The surface this binder covers is a patch of strands, edged by loops, on a DUF2195 family protein from Salmonella enterica. It mixes nonpolar side chains with polar and charged ones, and the 67-residue minibinder meets it with a helix and two strands. Every structure and binding outcome here is computed, not measured.

Target: MDNPLAECVDIHPVHRQEMDNLTILKTTVTLKKSTGECGCFSTLINYTSLLAQDVEGYGRGSAYSLQEGNISLAKMQGRYPFSFVLSVDNQSVRDQKLALMIRCTPPL

Starting binder: PKYVRFRFKLEKTTKDGKEKYKFSAKVLNDPEEKLTKRARIQLTSEISEFLTEYEEGGEIEVTIPNN

Modelled complex:
Amino acid sequence: MDNPLAECVDIHPVHRQEMDNLTILKTTVTLKKSTGECGCFSTLINYTSLLAQDVEGYGRGSAYSLQEGNISLAKMQGRYPFSFVLSVDNQSVRDQKLALMIRCTPPL
Amino acid sequence: PKYVRFRFKLEKTTKDGKEKYKFSAKVLNDPEEKLTKRARIQLTSEISEFLTEYEEGGEIEVTIPNN
């Protein structure tokens, strides 16, 4: 997991669950200090899932994400359960390792 | 303003002594409407929140602005 926000946010994987077509990662999210103290503009965090093999290309702007979403940390105090959707098409990603990357949500 | 409405449903079933889960997101008002990137991000976010709150099953409807 790539976490440039590790000083303010920890994401602890608990369980990877595959449904018929959906893969989710159940986690516990810990907010250690405000997202503003990590340089974010808001309490909204953006996440991206991709195949682990594609992480290198993501840094160069050429990788395609599987899923992208936001989580609001505004209501979190301490430890908060959160399920990340990593894939909506399990056939295309079966048996492949997945990666989760987080970042500050850009302003407008 | 355009909106797309979804019904999220998580079903828990038992098959061969094992618990299985099935998730669906059904478009309620315009199945041929293409979602913007912003709307797709919000959709994924709403699914994640639903699955966080309804671990053992449930059903909700959400409305997502398609702008």
């Amino acid at each position: 997991m790539d976490n440039p926000l590790a000083e303010c946010v920890d994401i602890h994987p608990v369980h990877r669950q595959e449904m018929d077509n959906l893969t989710i990662l159940k986690t516990t999210v810990t907010l250690k200090k405000s997202t503003g103290e990590c340089g974010c503009f808001s309490t909204l965090i953006n996440y991206t899932s991709l195949l682990a093999q594609d992480v290198e290309g993501y840094g160069r702007g050429s990788a395609y994400s599987l899923q992208e979403g936001n989580i609001s940390l505004a209501k979190m105090q301490g430890r908060y359960p959160f399920s990340f959707v990593l894939s909506v098409d399990n056939q295309s990603v079966r048996d492949q390792k997945l990666a989760l990357m987080i970042r500050c949500t850009p302003p407008l | 303003p355009k909106y797309v409405r979804f019904r999220f449903k998580l079903e828990k079933t038992t098959k061969d002594g094992k618990e299985k889960y099935k998730f669906s997101a059904k478009v309620l008002n315009d199945p041929e409407e293409k979602l913007t990137k912003r709307a797709r991000i919000q959709l994924t976010s709403e699914i994640s929140e639903f699955l966080t709150e309804y671990e053992e099953g449930g059903e909700i409807e959400v409305t997502i602005p398609n702008n």

All substitutions are in the binder. Each mutant is compared with the baseline, the best design so far.

Problem: Tyr21, on the binder's second strand, rests against target Met19. What happens with phenylalanine in its place?

Solution: The substitution is predicted to be harmless, and the baseline stays. Phe21 still meets Met19, a contact that apparently needs no hydroxyl.

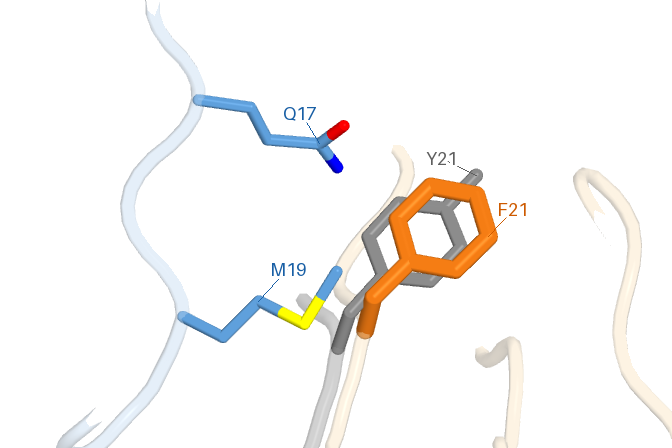
Phenylalanine in place of Tyr21 near target Gln17 and Met19, with old side chains gray, new ones orange and target residues blue. Here and below, any dashes link polar atoms that lie close in one sampled model; some don't hold up in repeat predictions, and the text doesn't count them.

Problem: Ser48, in the helix, touches target Phe82 and hydrogen-bonds to Tyr47 and the backbone of Ser83 and Val85. How does arginine fare there?

Solution: It is predicted to weaken binding greatly and is dropped. No reliable complex emerges, probably because a long, charged side chain cannot fit where serine sits so close to the target.

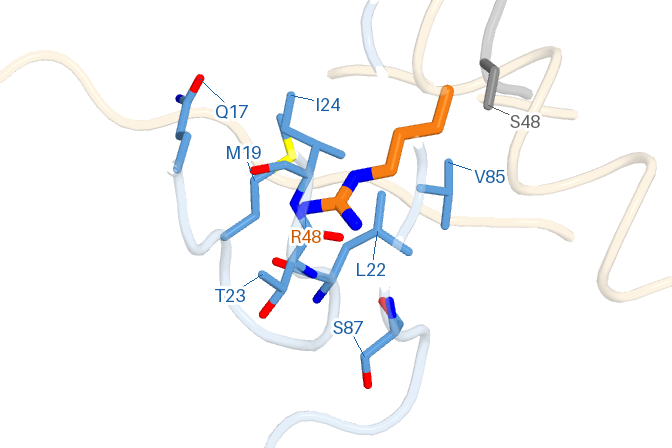
Arginine in place of Ser48, laid onto the baseline's pose, near target Met19, Leu22, Ile24 and Val85.

Problem: Helix residue Ile41 lies against target Glu68 and Gly69. What does valine do in its place?

Solution: The mutant is computed to be neutral, so Ile41 stays. Valine reaches both partners, suggesting that the extra carbon adds little.

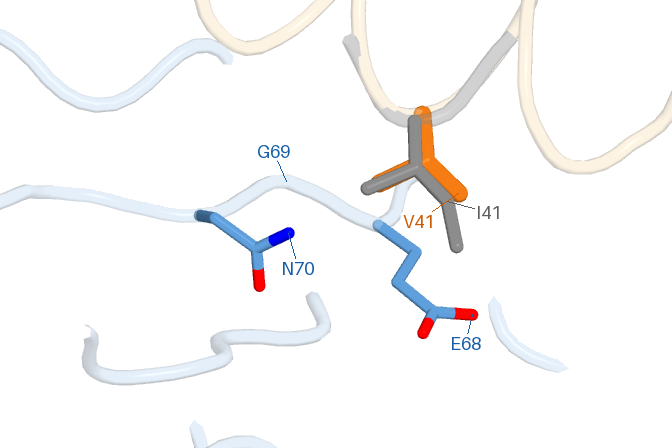
Valine in place of Ile41 beside target Glu68, Gly69 and Asn70.

Problem: Leu10, on the first strand, contacts target Met19, while loop residue Glu55 grazes target Lys26. What follows from valine in place of Leu10 and isoleucine in place of Glu55?

Solution: Predicted binding hardly changes, and neither is kept. Val10 holds on to Met19 and Ile55 meets target Gln17, Met19 and Lys26, so added contact need not bring a gain.

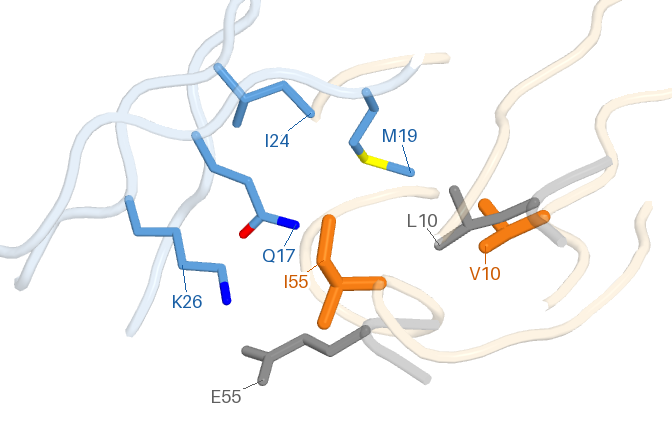
Isoleucine in place of Glu55 and valine in place of Leu10, with target Gln17, Met19, Ile24 and Lys26.

Problem: In the helix, Arg40 brushes target Glu68, and Ile41 covers Glu68 and Gly69. What about histidine in place of Arg40 and lysine in place of Ile41?

Solution: The pair is predicted to strengthen binding and becomes the baseline. Lys41 forms a salt bridge with Glu68, while His40 has no lasting target partner. Binder Tyr21 and the Phe23 backbone gain hydrogen bonds to target Gln17 and Asp20, respectively, though Ser48 loses two. Pairing opposite charges may help, but neither substitution is tested alone.

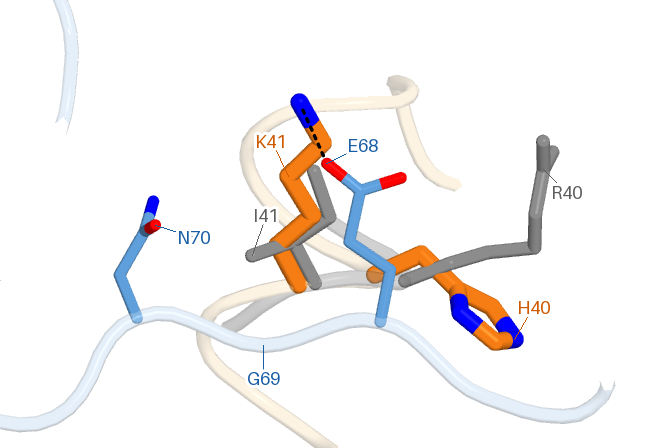
Lysine in place of Ile41 and histidine in place of Arg40, near target Glu68, Gly69 and Asn70.

Problem: Besides that backbone bond, second-strand Phe23 leans on target Leu22. How does methionine compare?

Solution: It is computed to be very unfavorable, and Phe23 stays. The binder finds no dependable placement. Methionine is also nonpolar, so the ring's shape or rigidity probably matters.

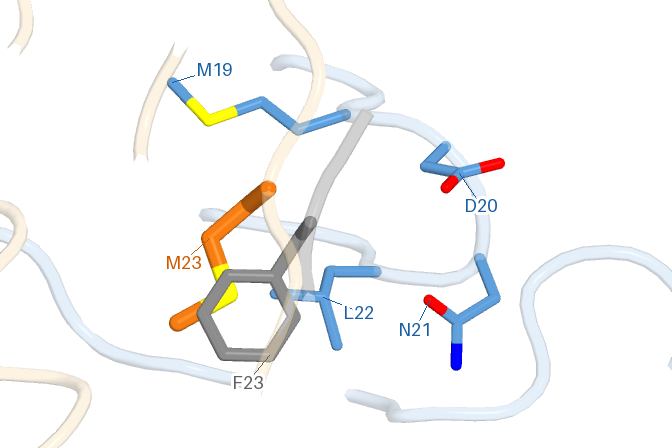
Methionine in place of Phe23 beside target Met19, Asp20, Asn21 and Leu22.

Problem: Lys41 makes a salt bridge with target Glu68. What happens with asparagine in its place?

Solution: This is predicted to be harmless, and the baseline keeps lysine. Asn41 hydrogen-bonds to Glu68 while binder Lys37 takes up a salt bridge with it, perhaps compensating.

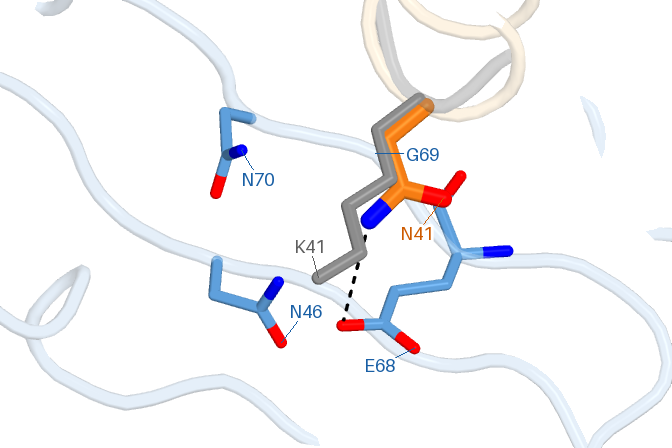
Asparagine in place of Lys41 near target Asn46, Glu68, Gly69 and Asn70.

Problem: Tyr21 contacts target Gln17 and Met19, and Lys41 pairs with Glu68. Helix residues Ser48 and Thr52 touch target Phe82 and bond to nearby backbone. What comes of valine in place of both Tyr21 and Ser48, tyrosine in place of Lys41 and glutamine in place of Thr52?

Solution: The set is predicted to be very harmful and is discarded. No credible complex forms. Crowding near Phe82 is plausible, but no single substitution can be blamed.

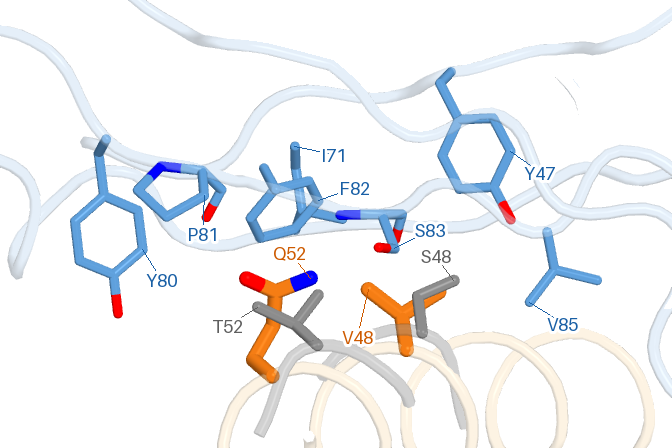
Valine in place of Ser48 and glutamine in place of Thr52, near target Tyr47, Phe82, Ser83 and Val85.

Problem: Helix residue Glu49 lies against target Phe82. What does glutamine do there?

Solution: Glutamine is predicted to weaken binding sharply, so Glu49 stays. Gln49 only skims target Tyr80 and Phe82, and the distant hydrogen bonds to Gln17 and Asp20 disappear. The binder may shift, but the local contacts do not explain so large a loss.

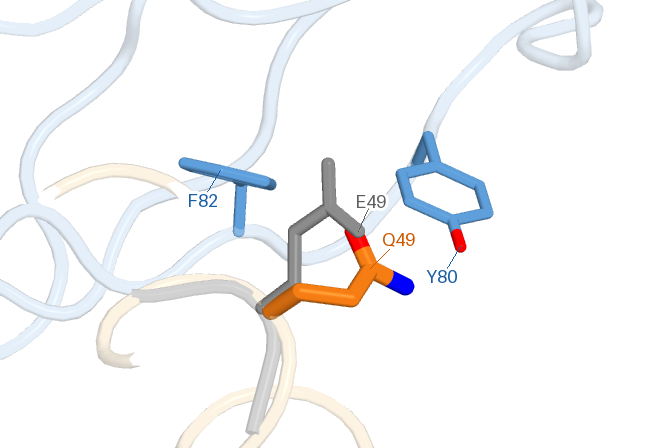
Glutamine in place of Glu49 beside target Tyr80 and Phe82.

Problem: Leu51, in the helix, touches target Ile24. What if isoleucine takes its place?

Solution: The substitution is computed to be favorable and joins the baseline. Ile51 reaches target Met19 and Leu22 as well as Ile24, and binder Ser48 regains its bond to target Tyr47. Branching nearer the backbone seems to suit this nonpolar cluster.

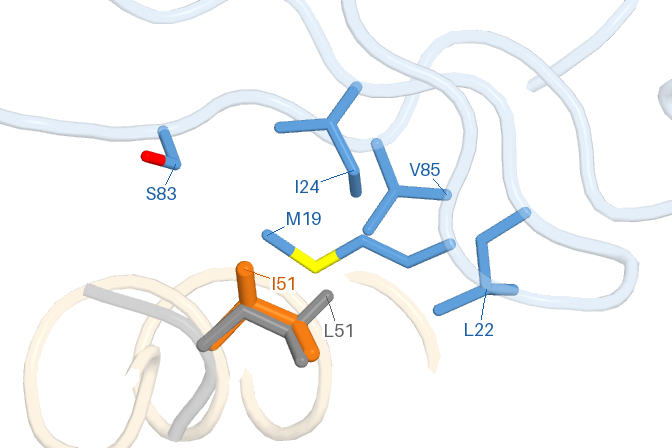
Isoleucine in place of Leu51 among target Met19, Leu22, Ile24, Ser83 and Val85.

Problem: Tyr21 meets target Gln17 and Met19, helix residue Arg38 grazes Leu108, Lys41 pairs with Glu68, and Thr52 contacts Phe82 and Ser83. How does a mutant fare with lysine in place of Tyr21, tryptophan in place of Arg38, threonine in place of Lys41 and leucine in place of Thr52?

Solution: It is computed to be strongly unfavorable and is set aside. Its position on the target is uncertain. Losing the Tyr21 ring or Thr52 hydroxyl could contribute, but the effects cannot be separated.

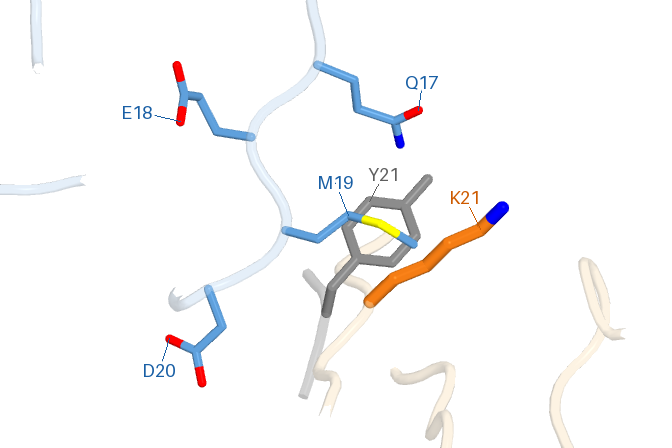
Lysine in place of Tyr21 near target Gln17, Glu18, Met19 and Asp20.

Problem: First-strand Arg5 has no regular target partner, Lys41 pairs with target Glu68, and Ser48 and Glu49 touch Phe82, the serine also bonding to Tyr47 and Val85. What about lysine in place of Arg5, isoleucine in place of Lys41, alanine in place of Ser48 and glutamine in place of Glu49?

Solution: Together they are predicted to be helpful, and all enter the baseline. Lys5 stays clear of the target, Ile41 covers Glu68 and Gly69, Ala48 rests on Phe82, and Gln49 skims Tyr80 and Phe82. A small nonpolar residue may suit position 48, though credit cannot be assigned. Gln49, costly alone earlier, is tolerated in this company.

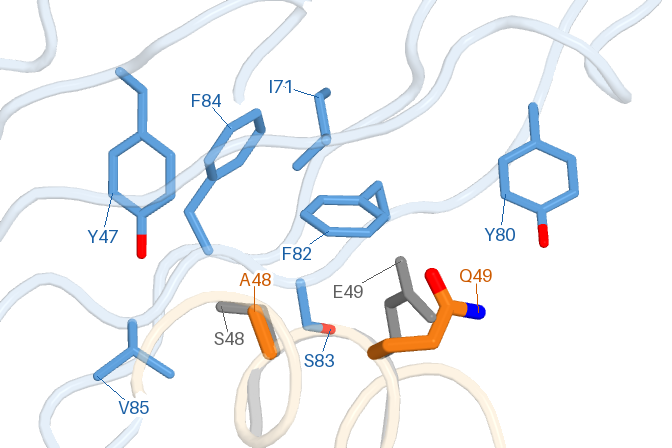
Alanine in place of Ser48 and glutamine in place of Glu49, near target Tyr47, Tyr80, Phe82 and Val85.

Problem: Leu10 now only brushes target Met19. What happens with aspartate in its place?

Solution: Aspartate is predicted to weaken binding severely and is rejected. No trustworthy complex remains. Since valine was tolerated, a charge here may disturb nonpolar packing, possibly within the binder itself.

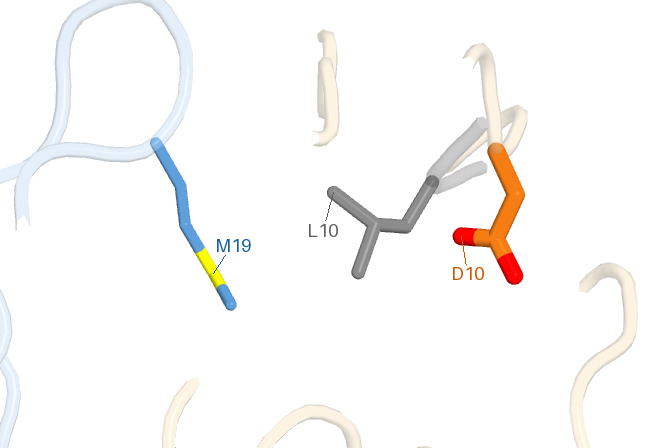
Aspartate in place of Leu10 beside target Met19.

Problem: Phe23 meets target Asp20 and Leu22, Ile41 covers Glu68 and Gly69, helix residue Ser45 bonds to the Asn70 backbone, and Thr52 contacts Phe82 and Ser83. What follows from histidine in place of Phe23, arginine in place of Ile41, leucine in place of Ser45 and phenylalanine in place of Thr52?

Solution: The combination is predicted to be highly harmful, leaving the baseline unchanged. The model cannot place it reliably. Changing Phe23 or trading hydroxyls for bulk could each be responsible.

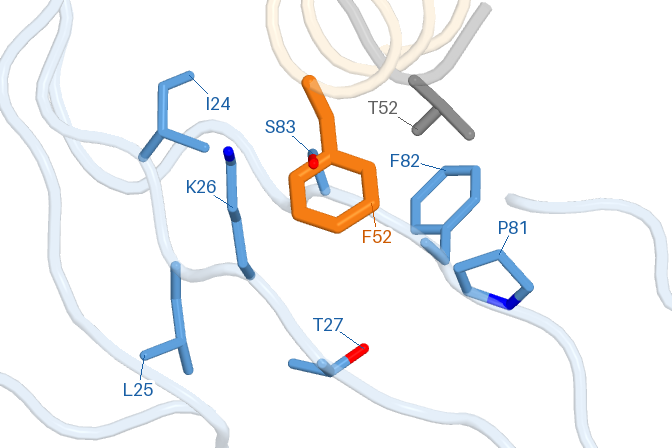
Phenylalanine in place of Thr52, laid onto the baseline's pose, near target Ile24, Lys26, Phe82 and Ser83.

Problem: Ile41 lies on target Glu68 and Gly69, and Glu55 now forms a salt bridge with target Lys26. How does arginine in place of both fare?

Solution: The mutant is computed to be markedly unfavorable and is dropped. Arg41 touches Glu68 without a salt bridge, and Arg55 merely grazes target Pro81. Repulsion from Lys26 is a plausible cause, though Arg41 may contribute.

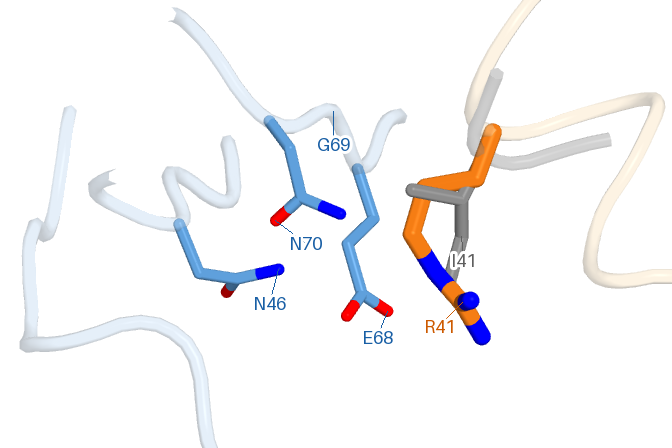
Arginine in place of Ile41 near target Asn46, Glu68, Gly69 and Asn70.

Problem: Gln49 skims target Tyr80 and Phe82. What does leucine do in its place?

Solution: Leucine is predicted to be harmless, and Gln49 stays. Leu49 makes only glancing contact with Phe82, so this position seems peripheral in this baseline.

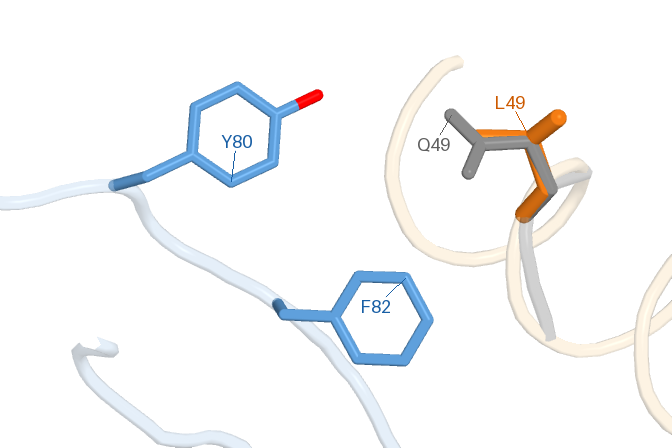
Leucine in place of Gln49 beside target Tyr80 and Phe82.

The best design overall carries Lys5, His40, Ala48, Gln49 and Ile51, with isoleucine restored at 41. It is predicted to bind far better than the starting binder, through a confidently modelled interface.

Final binder: PKYVKFRFKLEKTTKDGKEKYKFSAKVLNDPEEKLTKRAHIQLTSEIAQFITEYEEGGEIEVTIPNN

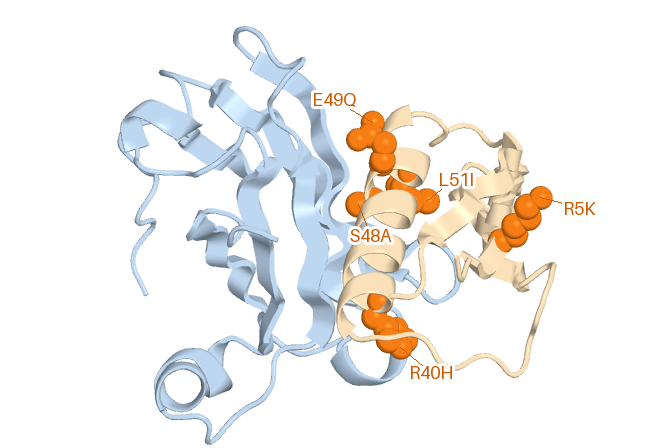
The final complex, with the target pale blue, the binder pale orange and side chains that differ from the start as orange spheres.

The predictions favor nonpolar cover for target Met19, Leu22 and Ile24, supplied by binder Ile51, Phe23 and an aromatic ring at 21. Along the helix, they favor a small residue at 48 against target Phe82, with Ile47 on target Val85. The best design also keeps hydrogen bonds from binder Thr44, Ser45 and Thr52 to target Gln67, Asn70 and Ser83, respectively, and a salt bridge from binder Glu55 to target Lys26, though none is tested alone. Position 41 accepts both nonpolar and polar side chains, while the effect of changing 49 depends on the rest of the design. The predictions argue against arginine at 48, aspartate at 10, methionine at 23, and arginines at 41 and 55 together.